# Fitting a minibinder to an NTF2-related export protein

A surface that mixes charged and greasy side chains poses a chemical problem: a binder must cover the hydrocarbon without stranding polar groups that have lost their water. Such a surface, largely helical and flanked by loops and strands, is the site on this NTF2-related export protein from Clupeocephala.

Target sequence: MACEKEIWQKIGEGFVQEYYNQFDNTNRVALGNLYSTDACLTWEGSPFQGREAITGKLANLPFKRIKHIITEQDFQPTIDSCVLIMVFGQLQVDDDPPMAFHQVFMLKNVNCAWACTNDVFRLGIHNIPV

Starting binder, 94 residues: QRENIKKELKAILEARLRVAKAIYRALLEAYQEAREAIRNGDEDVDEGEYERVVAALAKIQRQIRSFQQLLEDLDDDDDDDEDFDDFLAFDHDQ

Modelled complex:
């Protein structure tokens, strides 16, 4: 069913657009409401299990301003009717130079609502000590 | 306890309603592109894909209405809430 990819793509696009809008421009503390109750976020290798832990992590990120600029997005339907999303882009925290990032979301329709069940975030780190 | 659960549910529904509206806008864009292609006589338009987009729009619209109804129902249960409205707002010029 190759024709289904456009619908999944539009679902993913809508989610990504609103996710980063809430992250950057409105209320980052409320982002936890987009995650399912038992969702998991892995942030730079550290796991945060459940909506409450995820909300706490996002709310306590140490910056005043952030802007995400998305350069590429990829979308796949899964065999269990979820939407896998991969995002590549740059983010700028406060007045710091932009940094590359990538982020993976899994969306599931639960009780007629699309919610994130899995989220993996990584910065592109270029100056890792050896 | 019950009030904290209602507040949390309202916040979840409101956040997800915003996402549902964003999905609706993305699907509407796909619909409009297909309609424009048909208007321009483009025979590459896949009729099955057009019908699937229409169905997805109808589904997301139903989900949005369902969210709005649930939010309204939660507000009705709060008629006695301390978020007592300004009785004076009804009092301004008509």
């Amino acid at each position: 069913m190759a024709c289904e990819k456009e619908i999944w793509q539009k679902i993913g696009e809508g989610f990504v657009q609103e996710y980063y809008n809430q992250f950057d421009n409105t209320n980052r503390v409320a982002l936890g409401n987009l995650y399912s109750t038992d969702a998991c976020l892995t942030w730079e290798g550290s796991p945060f299990q459940g909506r409450e832990a995820i909300t706490g992590k996002l709310a306590n990120l140490p910056f005043k301003r952030i802007k995400h600029i998305i350069t590429e997005q990829d979308f796949q339907p899964t065999i269990d009717s979820c939407v896998l999303i991969m995002v590549f882009g740059q983010l700028q925290v406060d007045d710091d130079p932009p940094m590359a990032f990538h982020q993976v979301f899994m969306l599931k329709n639960v009780n007629c609502a699309w919610a994130c069940t899995n989220d993996v975030f990584r910065l592109g780190i270029h100056n890792i000590p050896v | 306890q019950r009030e904290n659960i209602k507040k949390e549910l309202k916040a979840i529904l409101e956040a997800r309603l915003r996402v549902a509206k964003a999905i609706y806008r993305a699907l509407l864009e796909a619909y409009q592109e297909a309609r424009e292609a048909i208007r321009n006589g483009d025979e590459d338009v896949d009729e099955g894909e057009y019908e699937r987009v229409v169905a997805a729009l109808a589904k997301i619209q139903r989900q949005i209405r369902s969210f709005q109804q649930l939010l309204e129902d939660l507000d009705d249960d709060d008629d006695d809430d301390e978020d007592f409205d300004d009785f004076l707002a009804f009092d301004h010029d008509q």

The structures and changes in binding described here are all predictions, not measurements. Each candidate makes its replacements in the best design so far and is compared with that design.

## Glutamate 8 to tryptophan, isoleucine 23 to tryptophan

How do two tryptophans fare in the binder's first helix? The candidate ranks far worse and is dropped. Glu8 only grazes target Arg51, but Ile23 nestles against target Ile11, Gly14 and Trp114, where a large ring may not fit. No reliable pose emerges to test that idea.

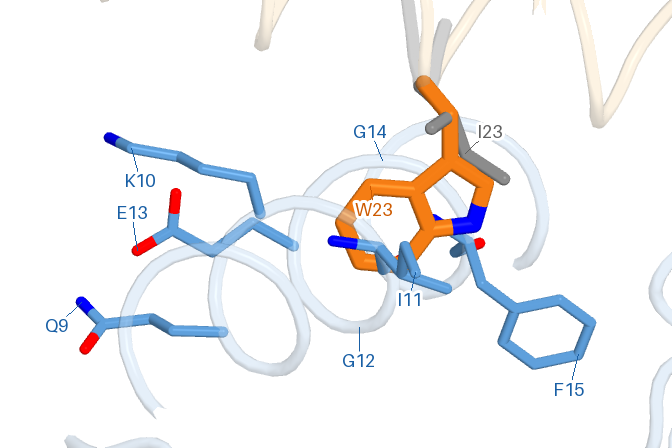
Isoleucine 23 to tryptophan, overlaid on the earlier pose near target Ile11 and Gly14, with the old side chain gray, the new one orange and target residues blue. These views use one predicted model apiece and draw its polar contacts as dashes; the text follows the consensus of the predictions, so the two can differ.

## Alanine 56 to glycine, phenylalanine 67 to glutamate

What do these second-helix replacements bring? They are disfavored by the calculation. Ala56 rests on target Ile7, and Phe67 on target Cys112 and Ala113. The new pose is uncertain, but both replacements remove nonpolar surface, and glycine tends to loosen helices.

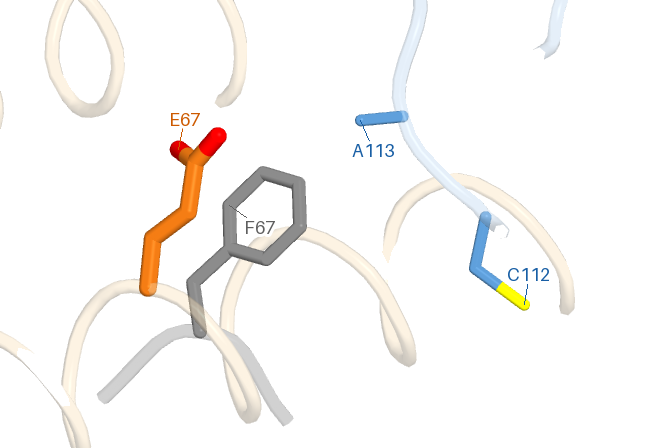
Phenylalanine 67 to glutamate, with target Cys112 and Ala113.

## Alanine 26 to glutamate, glutamine 63 to phenylalanine

What comes of adding an acid and a ring? The pair is expected to reduce affinity sharply. Ala26 lies against target Lys10, and Gln63 against target Cys112. Glutamate might attract the lysine or repel nearby target Glu13, but without a dependable pose the cause stays open.

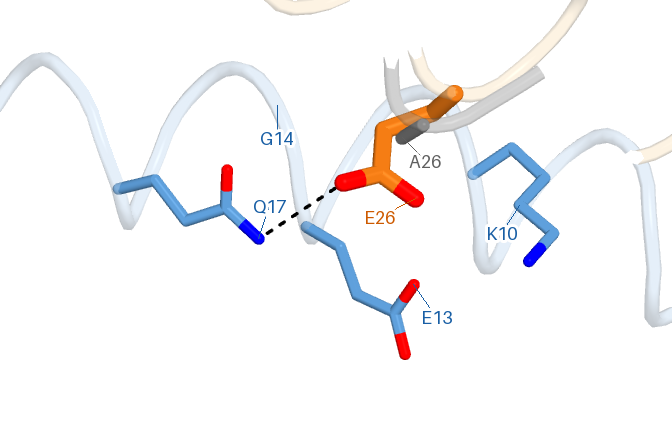
Alanine 26 to glutamate, with target Lys10, Glu13, Gly14 and Gln17.

## Alanine 26 to asparagine, alanine 34 to tyrosine

What happens when two first-helix alanines gain polar groups? The candidate ranks better and becomes the best design so far. Asn26 keeps alanine's contact with target Lys10 and adds hydrogen bonds to that residue's backbone and to target Gln17. Tyr34 reaches target Glu6 with a hydrogen bond, where alanine had no lasting contact. Either replacement could supply the gain.

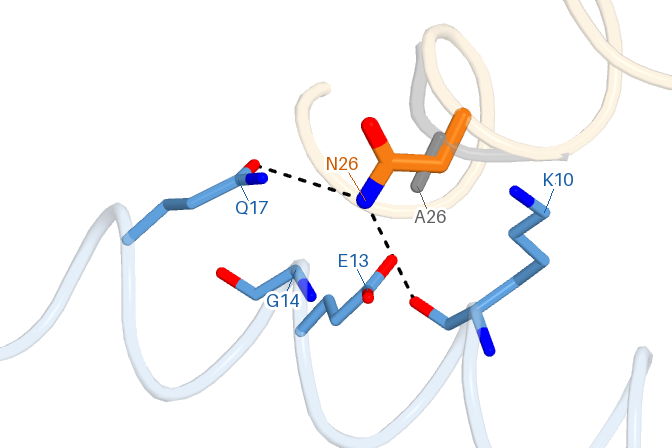
Alanine 26 to asparagine, with target Lys10, Glu13, Gly14 and Gln17.

## Alanine 22 to arginine, aspartate 91 to tyrosine

What follows from making the binder less acidic? These replacements are predicted to stabilize the complex, and both are kept. Ala22 touches only target Gly14, whereas Arg22 also stretches along Gln17 and Glu18, forming a salt bridge with the latter. In the third helix, Tyr91 gives up aspartate's salt bridge to target Arg51 and finds no steady partner. Arginine thus seems the likelier contributor.

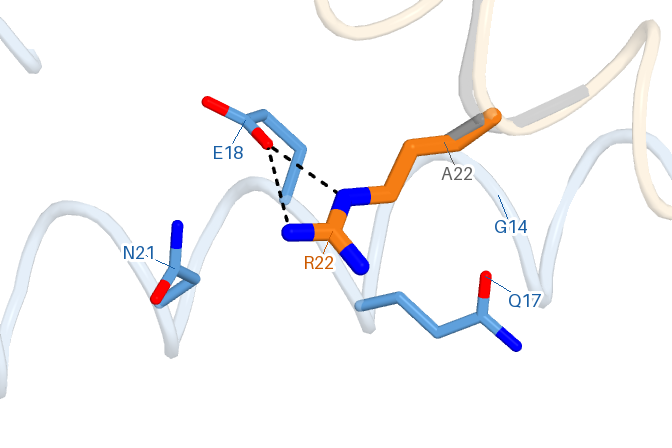
Alanine 22 to arginine, with target Gly14, Gln17, Glu18 and Asn21.

## Alanine 11 to methionine, leucine 27 to phenylalanine

How does the first helix take larger nonpolar groups? The candidate ranks worse. Met11, like alanine, merely brushes target Asn33. Phe27 extends leucine's contact with target Lys10 to Ile7 and Ile11. However, binder Val53 and Ala56 lose target Ile7, and binder Ile23 loses target Trp114, so the ring may be displacing its neighbors.

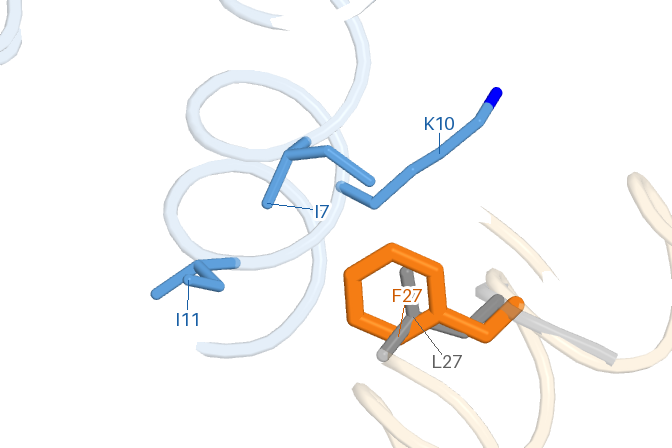
Leucine 27 to phenylalanine, with target Ile7, Lys10 and Ile11.

## Arginine 16 to isoleucine, aspartate 93 to tyrosine

What is the effect of removing two opposite charges? It is strongly disfavored, and no trustworthy pose results. Although close to the like-charged target Arg51, binder Arg16 hydrogen-bonds to the backbone of target Asn33 and Tyr35, which isoleucine's side chain cannot do. That loss is a plausible cause, though changing Asp93, beside target Asn111, may contribute.

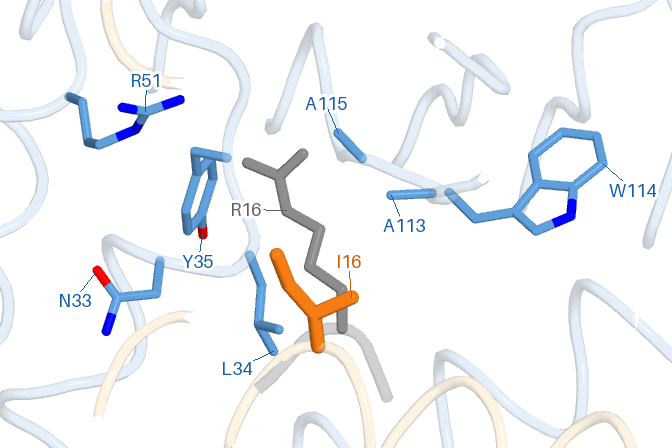
Arginine 16 to isoleucine, with target Asn33, Tyr35, Arg51 and Ala113.

## Asparagine 26 to tyrosine, alanine 56 to phenylalanine

What does a new ring on each of the first two helices do? Together they are expected to reduce affinity. Tyr26 spreads over target Lys10, Glu13, Gly14 and Gln17 but forfeits asparagine's hydrogen bonds. Phe56 adds target Ile11 to alanine's contact with Ile7. Wider coverage apparently fails to offset the lost bonds or possible crowding.

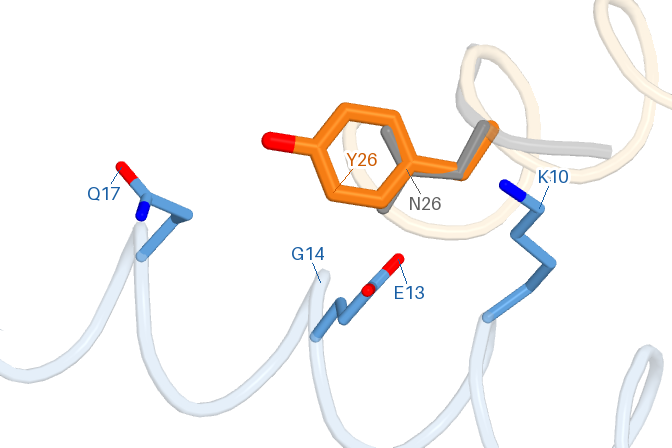
Asparagine 26 to tyrosine, with target Lys10, Glu13, Gly14 and Gln17.

## Arginine 52 to phenylalanine, phenylalanine 90 to leucine

How do these changes in the second and third helices compare? The ranking is essentially unchanged, so neither is adopted. Phe52 settles against target Cys3 and Glu4, where arginine only skims Ile7. Leu90 loses phenylalanine's contact with target Asn111. The effects may cancel, or both may be small.

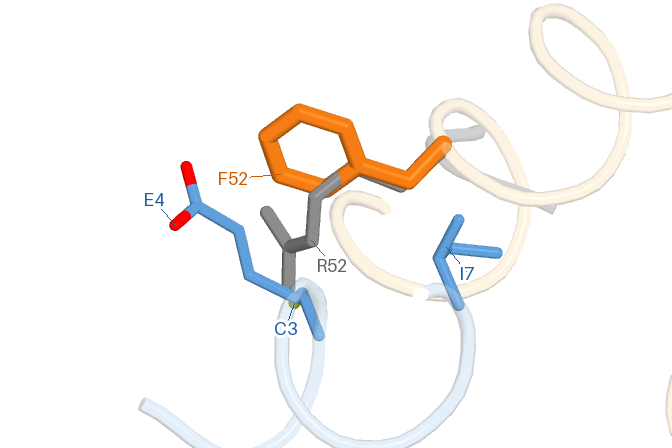
Arginine 52 to phenylalanine, with target Cys3, Glu4 and Ile7.

## Arginine 52 to alanine, phenylalanine 67 to arginine

What if the second helix carries its arginine farther along? This is predicted to destabilize the complex greatly. Position 52 makes only glancing contact before and after. Arg67 trades phenylalanine's packing against target Cys112 and Ala113 for hydrogen bonds to the backbone of Asn111 and Cys112. These may be poor compensation for losing a nonpolar cover.

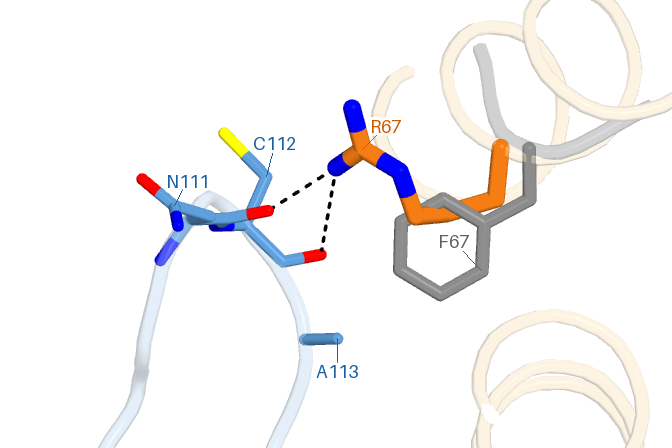
Phenylalanine 67 to arginine, with target Asn111, Cys112 and Ala113.

## Isoleucine 12 to glutamine, phenylalanine 67 to tyrosine

What does adding polarity at similar size achieve? The candidate ranks far worse. Gln12 still lies against target Asn33, while Tyr67 keeps target Ala113 but loses Cys112. Binder Asn26 also loses its hydrogen bond to target Gln17. Removing water from the new polar groups may be costly.

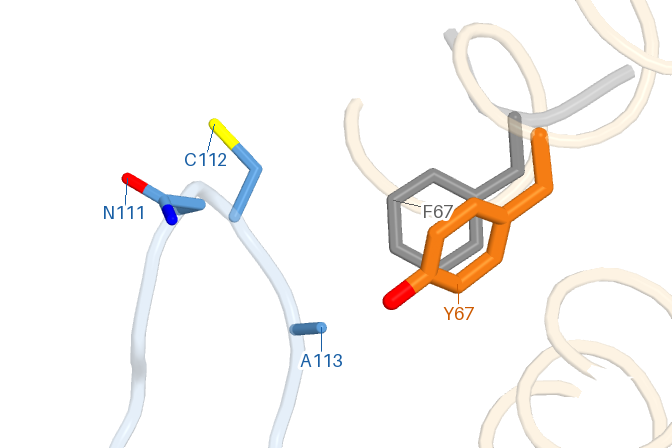
Phenylalanine 67 to tyrosine, with target Asn111, Cys112 and Ala113.

## Valine 19 to leucine, aspartate 93 to asparagine

Do two conservative replacements register? Predicted affinity stays about level, and neither is kept. Leu19 retains valine's contacts with target Phe15 and Leu34 and exchanges Glu18 for Trp114. Asn93 sits more loosely by target Asn111 than aspartate does. The nonpolar patch seems to accept either branched side chain.

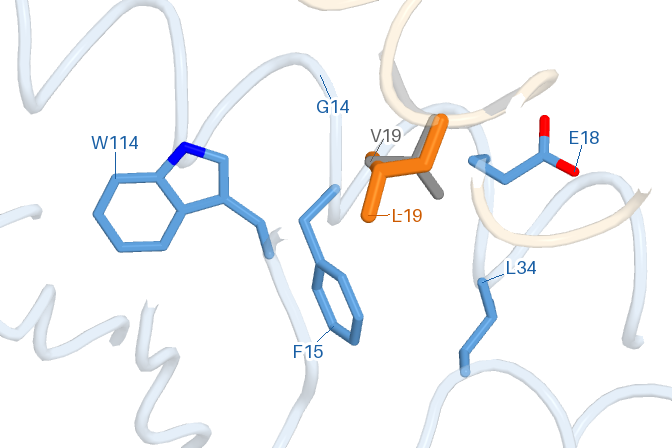
Valine 19 to leucine, with target Phe15, Glu18, Leu34 and Trp114.

## Alanine 30 to leucine, valine 53 to isoleucine

How does extra aliphatic bulk on the first two helices fare? It is expected to enhance affinity, and both replacements carry forward. Leu30 lies against target Glu6 and Lys10, which alanine scarcely reaches. These charged residues have hydrocarbon stems that leucine can plausibly cover. Ile53 keeps valine's contact with target Ile7.

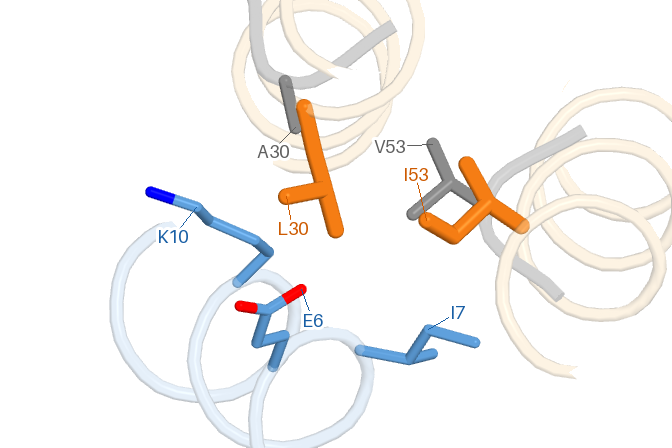
Alanine 30 to leucine and valine 53 to isoleucine, with target Glu6, Ile7 and Lys10.

## Isoleucine 53 to valine, aspartate 93 to glycine

What happens when both side chains shrink? The calculation shows no clear preference, so Ile53 and Asp93 stay. Val53 still meets target Ile7. Gly93 loses aspartate's backbone hydrogen bond with target Asn111, while binder Phe90 gains one. This hints that Leu30 supplies the preceding gain, though the second replacement clouds the comparison.

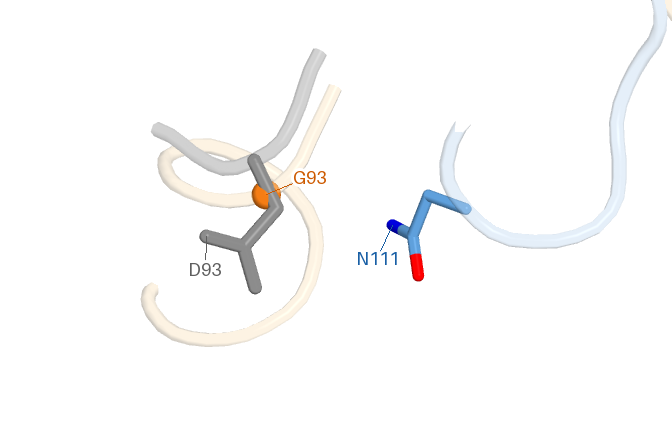
Aspartate 93 to glycine, with target Asn111.

## Glutamate 49 to aspartate, arginine 52 to lysine

Does side-chain shape matter when charge is preserved? The candidate ranks about the same and is set aside. Asp49 touches target Cys3 and avoids glutamate's closeness to the like-charged target Glu6. Lys52 only brushes target Glu4, on which arginine now rests. This edge appears tolerant.

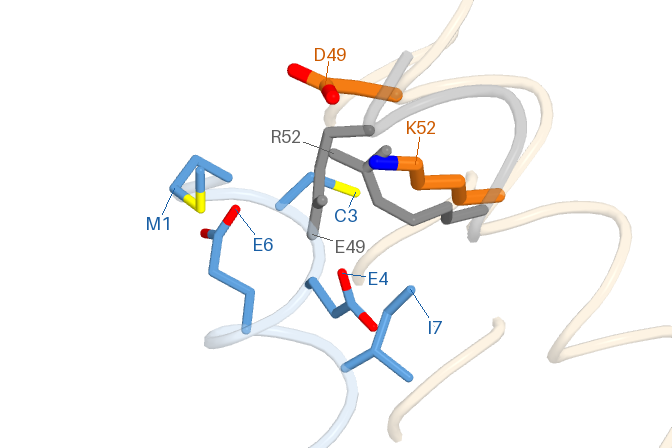
Glutamate 49 to aspartate and arginine 52 to lysine, with target Cys3, Glu4, Glu6 and Ile7.

## Leucine 30 to glutamate, glutamate 49 to glutamine

What comes of moving an acid from the second helix to the first? It is predicted to destabilize the complex severely. Glu30 forms a salt bridge with target Lys10 but loses leucine's contact with Glu6, and binder Ile23 loses target Gly14. Gln49 sheds its charge and hardly meets the target. An acid near target Glu6 may cost more than the salt bridge returns.

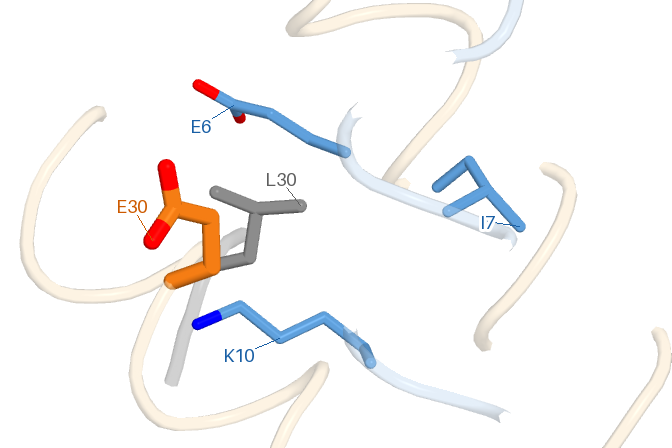
Leucine 30 to glutamate, with target Glu6, Ile7 and Lys10.

## Glutamate 49 to aspartate, phenylalanine 90 to isoleucine

How does the shorter acid do with a different partner? Predicted affinity changes little, and the best design so far stands. Asp49 again trades proximity to target Glu6 for contact with Cys3. Ile90 loses phenylalanine's faint contact with target Asn111. Neither position seems decisive.

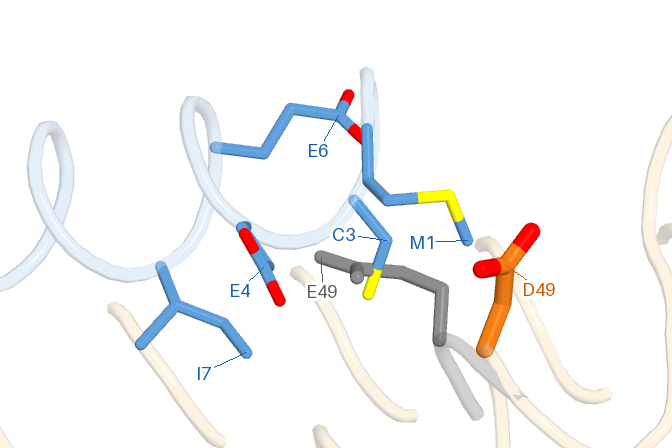
Glutamate 49 to aspartate, with target Cys3, Glu4 and Glu6.

## Isoleucine 12 to threonine, phenylalanine 67 to tyrosine

What do two new hydroxyl groups bring? They are disfavored by the calculation. Thr12 keeps isoleucine's contact with target Asn33 and adds a hydrogen bond, but Tyr67 draws back from target Ala113. Binder Ala15 and Ala56 lose target Leu34 and Ile7, respectively. Looser packing may outweigh the new bond.

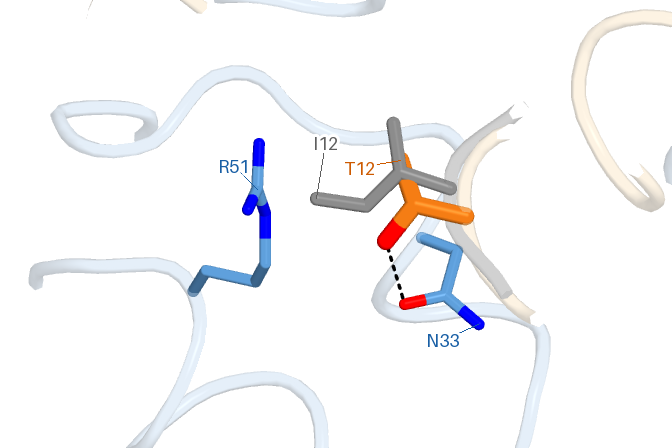
Isoleucine 12 to threonine, with target Asn33 and Arg51.

## What this target wants from a binder

The best design overall carries Arg22, Asn26, Leu30, Tyr34, Ile53 and Tyr91. It ranks far better than the start, and its interface is predicted with confidence.

Final sequence: QRENIKKELKAILEARLRVAKRIYRNLLELYQEYREAIRNGDEDVDEGEYERIVAALAKIQRQIRSFQQLLEDLDDDDDDDEDFDDFLAFYHDQ

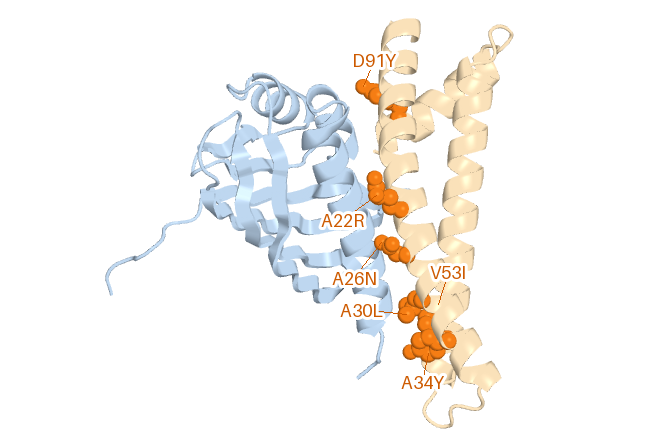
The final complex, with the target pale blue, the binder pale orange and side chains that differ from the start as orange spheres.

Because replacements come in pairs, preferences at single positions are inferences. The predictions favor a first helix with modest aliphatic side chains at 19, 23 and 27, facing target Ile7, Ile11, Phe15, Leu34 and Trp114, and leucine at 30 across target Glu6 and Lys10. Around these they favor well-placed polar groups: binder Arg16 at the backbone of target Asn33 and Tyr35, Arg22 at target Glu18, Asn26 at target Lys10 and Gln17, and Tyr34 at target Glu6.

The favored designs also keep binder Ile12 against target Asn33, valine or isoleucine at 53 and alanine at 56 against target Ile7, and Phe67 against target Ala113. Binder positions 49, 52, 90 and 93 appear more forgiving.

The calculation argues against large rings at 23, 26, 27 and 56, acids at 26 and 30, and polar replacements at 12 and 67. At this site, a new hydrogen bond or salt bridge is not expected to pay when it comes at the expense of nonpolar packing.